Mutational analysis of a nanobody against a Terasakiella DUF2249 protein

The target was the DUF2249 domain-containing protein from Terasakiella.

Target sequence: MTIKANNNYPCDGKIPEGWDLPELKDRVEIKDNCVFADLTGLSAPTPMVGTLKILEQLSTEQHFEGLYPHSPIQLFPHLNENGWSWEVLEKTPKGVTLKIFKESKTA

Starting nanobody, numbered sequentially along the chain: DVQLQASGGGSVQAGGSLRLSCVASQNLSDDWILGWYRQVPGSQRERVALIQEGYIGYAGSVEGRFTISRDNAKNSIYLQMNNLKPEDSAVYYCRANEVRTYWGQGTQVTVSS

Structure prediction before any mutation:
Amino acid sequence: MTIKANNNYPCDGKIPEGWDLPELKDRVEIKDNCVFADLTGLSAPTPMVGTLKILEQLSTEQHFEGLYPHSPIQLFPHLNENGWSWEVLEKTPKGVTLKIFKESKTA
Amino acid sequence: DVQLQASGGGSVQAGGSLRLSCVASQNLSDDWILGWYRQVPGSQRERVALIQEGYIGYAGSVEGRFTISRDNAKNSIYLQMNNLKPEDSAVYYCRANEVRTYWGQGTQVTVSS
């Protein structure tokens, strides 16, 4: 069993320049093309609003990884309407890590 | 590892219908992200439909014409495609994701004018 060779983990970069989300202070990390946010312990609507604001600021090469306390079902209509794809990267007792991205061109 | 076996493709005249099926090698609980994608050679793979925990979403180009469904007893995912158009011609792939992503081998849909 080798499923842990490339275990997903939080990005360790800096907060994106021009990011306007004080409610997510100290929760966002960026590494290369990955923007990560820990959205646990926040009250509605902050996880959804924060996610959508981050997605608006992603470059075309970046994707978002959000750690949510539960599957963020209320987010899905917004993702679908704006052409985002998503997948689960990890489930733990702490929550669910969701990758949100645009489909890449054919390899 | 999960194996997905897609079937139900074929040739049909514009306006026709097809039903795609995808059988999984194990149980797919409701929290799995299940979907159908399609791809024309040389183009980006496109998400067509997705189902997870009661949410169902469609690409705008197929909304109102396609219906995704699942049958947990048969470990199966379906895509009912009605009022097919030539631009729906593609290889269709089922996808399942829990913490890893699994793809079916694809099934060709060809819609003639």
């Amino acid at each position: 069993m080798t499923i842990k060779a490339n275990n997903n983990y939080p990005c360790d970069g800096k907060i994106p320049e021009g990011w306007d989300l004080p409610e997510l202070k100290d929760r966002v990390e960026i590494k290369d093309n990955c923007v990560f946010a820990d959205l646990t312990g926040l009250s509605a609507p902050t996880p959804m609003v924060g996610t959508l604001k981050i997605l608006e600021q992603l470059s075309t090469e970046q994707h978002f990884e959000g750690l949510y306390p539960h599957s963020p079902i209320q987010l899905f209509p917004h993702l679908n309407e704006n052409g985002w794809s998503w997948e689960v990267l990890e489930k733990t007792p702490k929550g669910v890590t969701l990758k949100i991205f645009k489909e890449s061109k054919t390899a | 590892d999960v194996q997905l076996q897609a079937s139900g493709g074929g040739s049909v005249q514009a306006g026709g219908s097809l039903r795609l099926s995808c059988v999984a090698s194990q149980n797919l609980s409701d929290d799995w992200i299940l979907g159908w994608y399609r791809q024309v050679p040389g183009s980006q793979r496109e998400r067509v439909a997705l189902i997870q925990e009661g949410y169902i979403g469609y690409a705008g180009s197929v909304e109102g014409r396609f219906t995704i469904s699942r049958d947990n007893a048969k470990n199966s995912i379906y895509l009912q495609m009605n009022n097919l158009k030539p631009e729906d011609s593609a290889v269709y792939y089922c996808r399942a994701n829990e913490v890893r992503t699994y793809w079916g081998q694809g099934t060709q849909v060809t819609v003639s004018s």

All structures and binding outcomes described here were computed predictions, and none was measured experimentally.

(1) The binder bearing E98D and R100G, both in CDR3, was predicted to hold the target better than the starting design. The shorter Asp98 kept the salt bridge that Glu98 had made with target Lys91 and also packed against that lysine. Binder position 100 had no steady contact as either arginine or glycine, and binder Thr101 lost its hydrogen bond to target Glu87. Neither mutation could be credited separately, and both were carried forward in the running best.

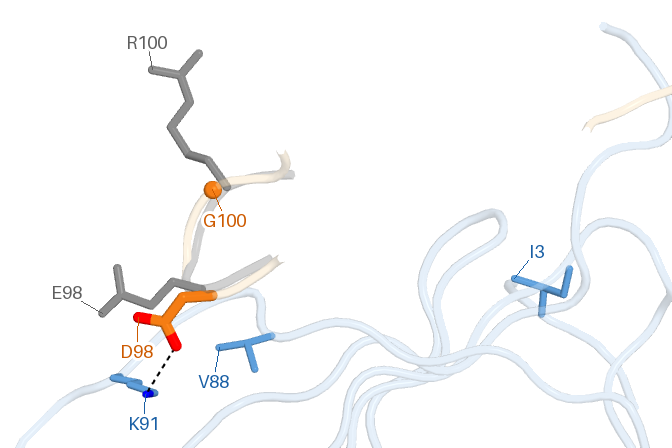
E98D and R100G are shown with target Ile3, Val88 and Lys91, with old side chains in gray, new ones in orange and target residues in blue. Each close-up shows one of several predicted models, with close polar atoms joined by dashes; the text follows the consensus of the predictions, so the two can differ.

(2) What I33Y produced, in CDR1, was essentially unaltered predicted binding. Ile33 had rested against Trp86 and Glu87 in a target strand, whereas Tyr33 lay against Trp86 alone. Elsewhere, binder Glu53 gained a hydrogen bond to target Ser71, binder Val99 met target Leu89, and binder Tyr55 exchanged its contact with target Trp86 for one with Asn80. These gains and losses may have cancelled, and Ile33 was retained.

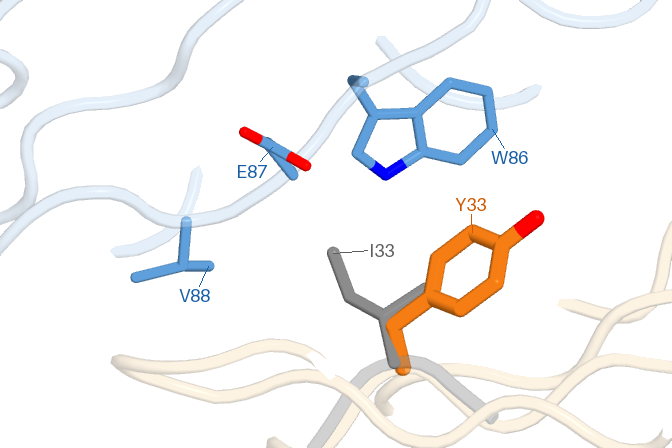
I33Y is shown with target Trp86, Glu87 and Val88.

(3) Here Y55L, in CDR2, lowered predicted binding sharply. Tyr55 had packed against Phe76 and Pro77 of a target helix and Trp86 of the strand. With leucine, the binder could not be placed reliably, so no new contacts could be read. A smaller, branched side chain probably could not cover this ring-rich surface as tyrosine had.

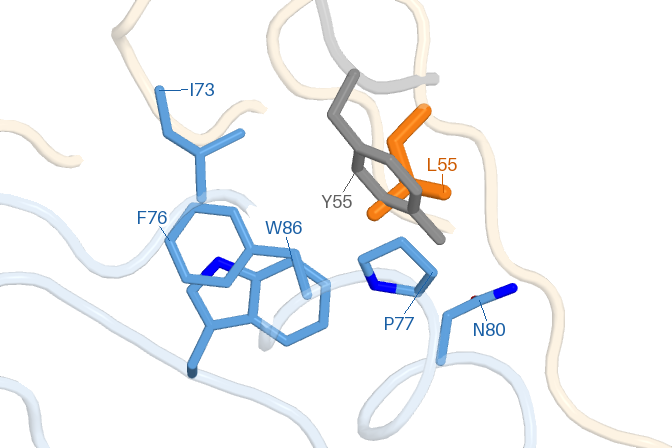
Y55L is shown among target Ile73, Phe76, Pro77, Asn80 and Trp86.

(4) The next mutant carried Y55P, which severely impaired modelled binding. No dependable arrangement of the complex emerged. Proline removed the aromatic ring that had met target Phe76, Pro77 and Trp86, and it also restricts the backbone. Since leucine had fared similarly, loss of the ring was the simpler explanation.

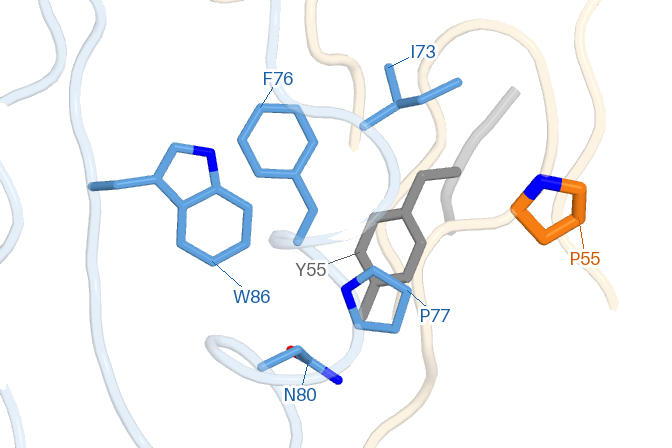
Y55P is shown among target Ile73, Phe76, Pro77, Asn80 and Trp86.

(5) When E53D and G57R were modelled together in CDR2, the complex was greatly destabilized. Binder Glu53 had lain against target Ile73, and binder Gly57 had only grazed target Asn80. The position of the mutant on the target was uncertain. Aspartate shortened one side chain while arginine added bulk and charge where there had been no side chain, and either could have been responsible.

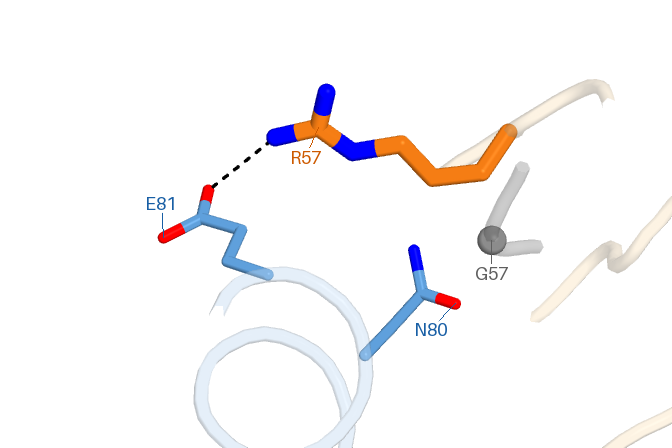
G57R is shown with target Asn80 and Glu81.

(6) The binder bearing I33V was predicted to hold the target less well than the running best. Where Ile33 had packed against target Trp86 and Glu87, Val33 made only glancing contact with Trp86 and Val88. Valine is similarly branched but one carbon smaller, and it apparently lacked the reach to sit firmly on the strand.

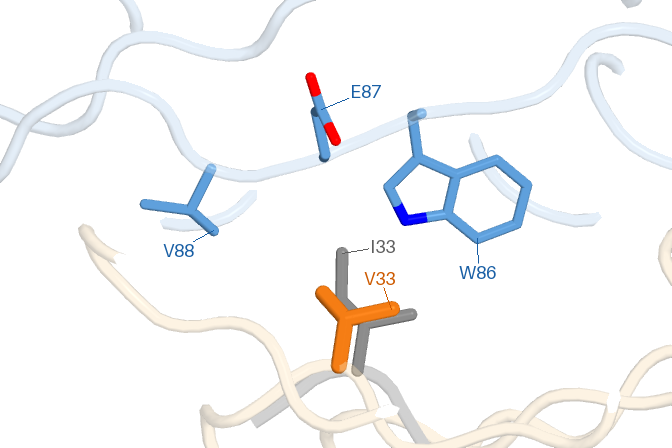
I33V is shown beside target Trp86, Glu87 and Val88.

(7) The result of V99D, in CDR3, was weaker computed binding. Asp99 lay against target Glu90, as Val99 had, so the mutation may have brought like charges unfavorably close. A new hydrogen bond from binder Gln52 to target Ser71 and new packing of binder Asn97 against target Val88 did not compensate.

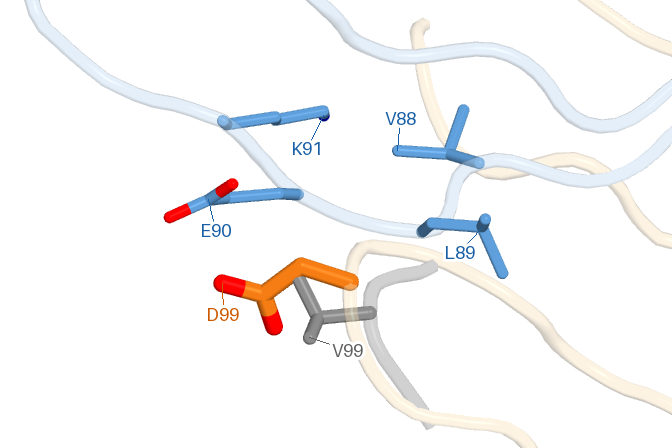
V99D is shown with target Val88, Leu89, Glu90 and Lys91.

(8) Here R95E, also in CDR3, lowered predicted binding. Arg95 had formed a salt bridge with target Glu87, whereas Glu95 found no lasting partner on the target. Binder Arg47 also lost its hydrogen bond to target Asn80. The charge reversal presumably replaced attraction to Glu87 with repulsion.

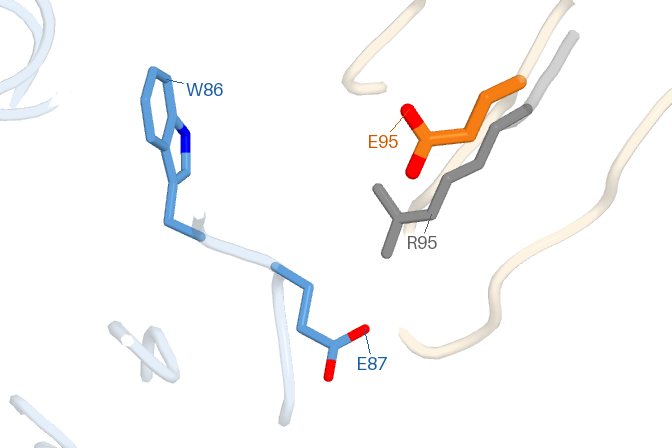
R95E is shown with target Trp86 and Glu87.

(9) The following mutant carried G57T, which hurt modelled binding. Gly57 had scarcely reached target Asn80, while Thr57 both packed against it and formed a hydrogen bond with it. The contacts therefore did not explain the loss. One possibility was that CDR2 depended on the small size or backbone freedom of glycine.

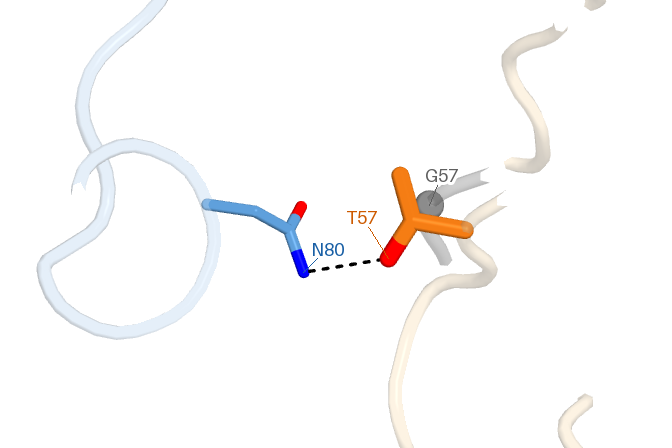
G57T is shown beside target Asn80.

(10) When V99N was modelled, the complex was destabilized. Val99 had rested on target Glu90, whereas Asn99 lay against target Lys91 and hydrogen-bonded to its backbone. Binder Asn97 gained contact with target Val88, but target Trp86 lost both its packing with binder Ile33 and its hydrogen bond with binder Gln52. Because neutral asparagine and charged aspartate were both unfavorable, a preference for nonpolar valine explained position 99 better than repulsion alone.

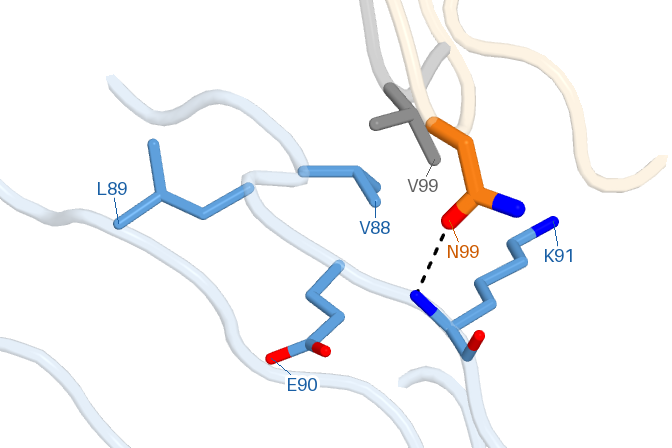
V99N is shown with target Val88, Leu89, Glu90 and Lys91.

(11) The binder bearing Y55N and D98N was predicted to hold the target far less well than the running best. It adopted no trustworthy binding mode, having lost both the ring that covered target Phe76, Pro77 and Trp86 and a charge that paired with target Lys91. The earlier mutants at position 55 suggested that losing tyrosine could suffice, although the two effects were not separated.

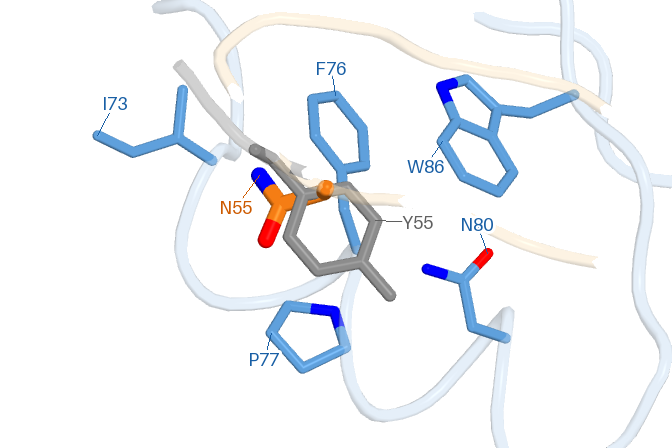
Y55N is shown among target Ile73, Phe76, Pro77, Asn80 and Trp86.

(12) What G57L and D98G produced together was much weaker predicted binding. The complex was too uncertain for contacts to be assigned. Leucine added bulk where Gly57 had brushed target Asn80, and glycine removed the side chain through which Asp98 had engaged target Lys91. The outcome was consistent with a preference for Gly57, but a more flexible CDR3 could also have contributed.

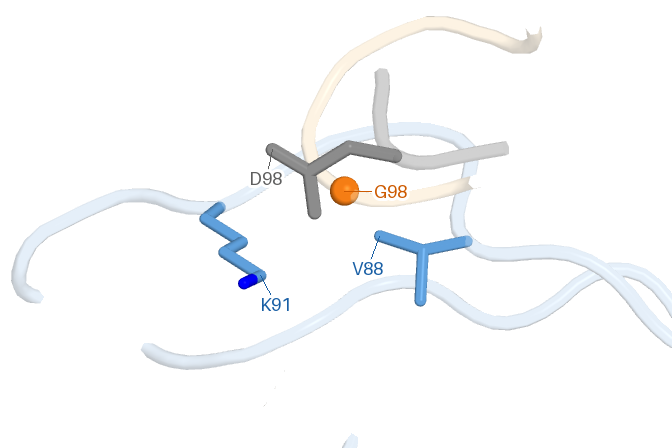
D98G is shown with target Val88 and Lys91.

(13) Here D98S kept predicted binding roughly steady. The salt bridge and packing between Asp98 and target Lys91 gave way to a hydrogen bond from Ser98 to the same lysine. A negative charge thus appeared dispensable at this position when a polar contact remained. The running best kept Asp98.

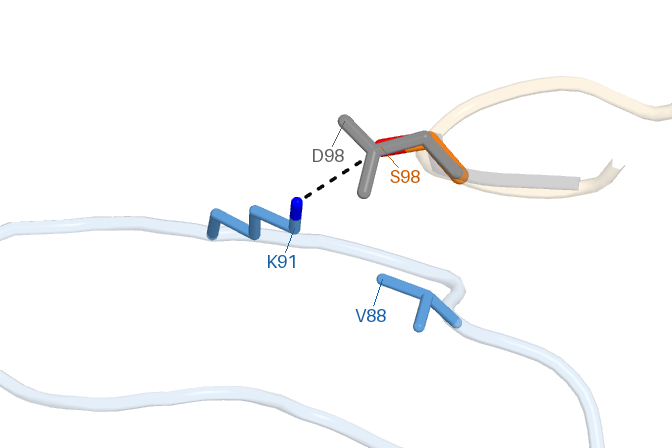
D98S is shown with target Val88 and Lys91.

(14) Another CDR2 mutant carried Q52H, which helped modelled binding. Like Gln52, His52 packed against target Phe76 and hydrogen-bonded to target Trp86. In addition, binder Ile33 reached target Val88, and binder Glu53 gained packing and a hydrogen bond with Ser71 in a target loop. The flat, more rigid imidazole may have suited its aromatic neighbors while preserving the polar contact. Q52H joined the running best.

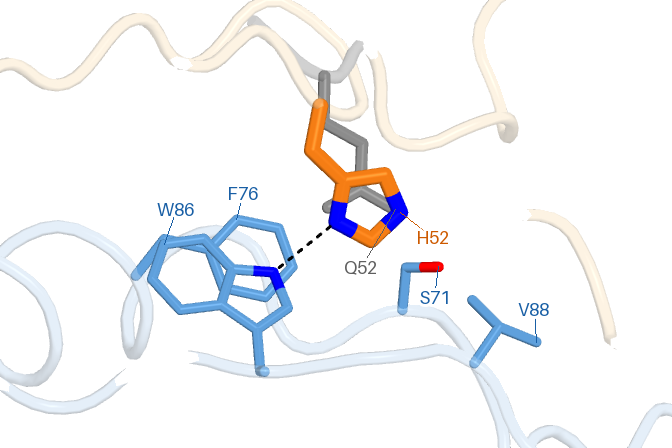
Q52H is shown with target Ser71, Phe76, Trp86 and Val88.

(15) When N97Q was modelled in CDR3, the complex was stabilized. Gln97, like Asn97, lay against target Glu87 and hydrogen-bonded to the backbone of target Val88, while binder Val99 lost its contact with target Glu90. These contacts did not account for the gain, although the longer side chain may have allowed a less strained hydrogen bond. N97Q was carried forward.

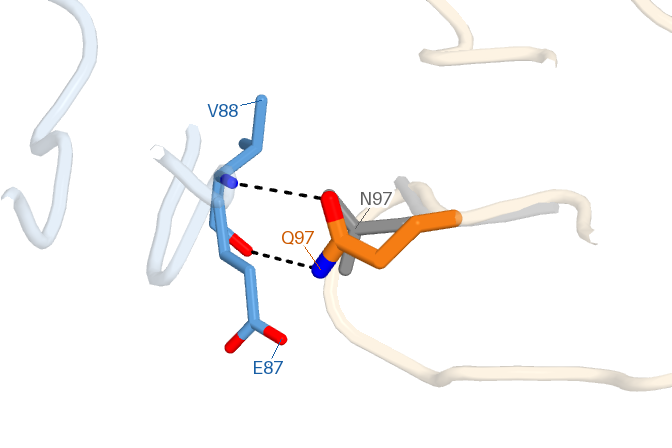
N97Q is shown with target Glu87 and Val88.

(16) The binder bearing I33L and G100K was predicted to hold the target less well than the running best. Ile33 had spanned target Trp86, Glu87 and Val88, but Leu33 touched only Trp86. Binder Lys100, like Gly100, made no persistent contact. Target Val88 gained packing from binder Gln97 but lost its backbone hydrogen bond with the backbone of binder Val99. Either altered branching at position 33 or a changed CDR3 conformation might have loosened the fit along the strand, and neither mutation was kept.

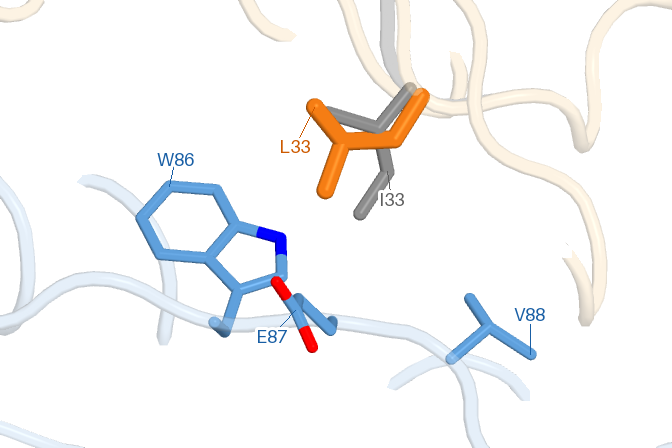
I33L is shown with target Trp86, Glu87 and Val88.

The best design overall was mutant 15, which combined Q52H, N97Q, E98D and R100G. It was predicted to bind far better than the starting nanobody, and its interface was modelled with confidence.

Final sequence: DVQLQASGGGSVQAGGSLRLSCVASQNLSDDWILGWYRQVPGSQRERVALIHEGYIGYAGSVEGRFTISRDNAKNSIYLQMNNLKPEDSAVYYCRAQDVGTYWGQGTQVTVSS

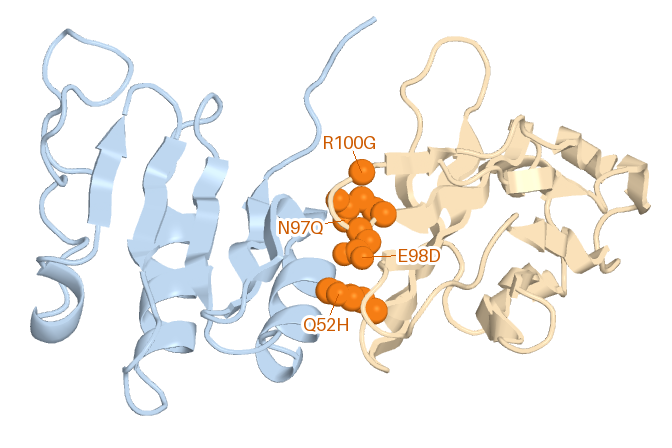
The whole final complex is shown with the target in pale blue, the binder in pale orange and the side chains that differ from the start as orange spheres.

Taken together, the predictions favored a binder that covered the target's aromatic patch at Phe76 and Trp86 with rings. Binder Tyr55 appeared especially important, since every mutant lacking it fared far worse, and histidine was preferred to glutamine at position 52. Around this center, binder Leu50 lay against target Trp86, binder Glu53 engaged target Ser71, Ile73 and Phe76, and binder Arg47 and the Tyr58 backbone hydrogen-bonded to target Asn80. None of these supporting residues was varied on its own.

Along the target strand from Trp86 to Lys91, the predictions favored isoleucine at binder position 33, with tyrosine tolerated, and arginine at position 95 opposite target Glu87. They also favored binder Gln97 and nonpolar Val99, which both hydrogen-bonded to the backbone of target Val88, the valine through its own backbone. Target Lys91 was met by binder Asp31 and by a short polar residue at position 98, where aspartate and serine served about equally. The predictions argued against removing the ring at binder position 55, shortening Ile33, reversing the charge at 95, placing aspartate or asparagine at 99, or adding a side chain at Gly57, even where such a mutation created a new hydrogen bond.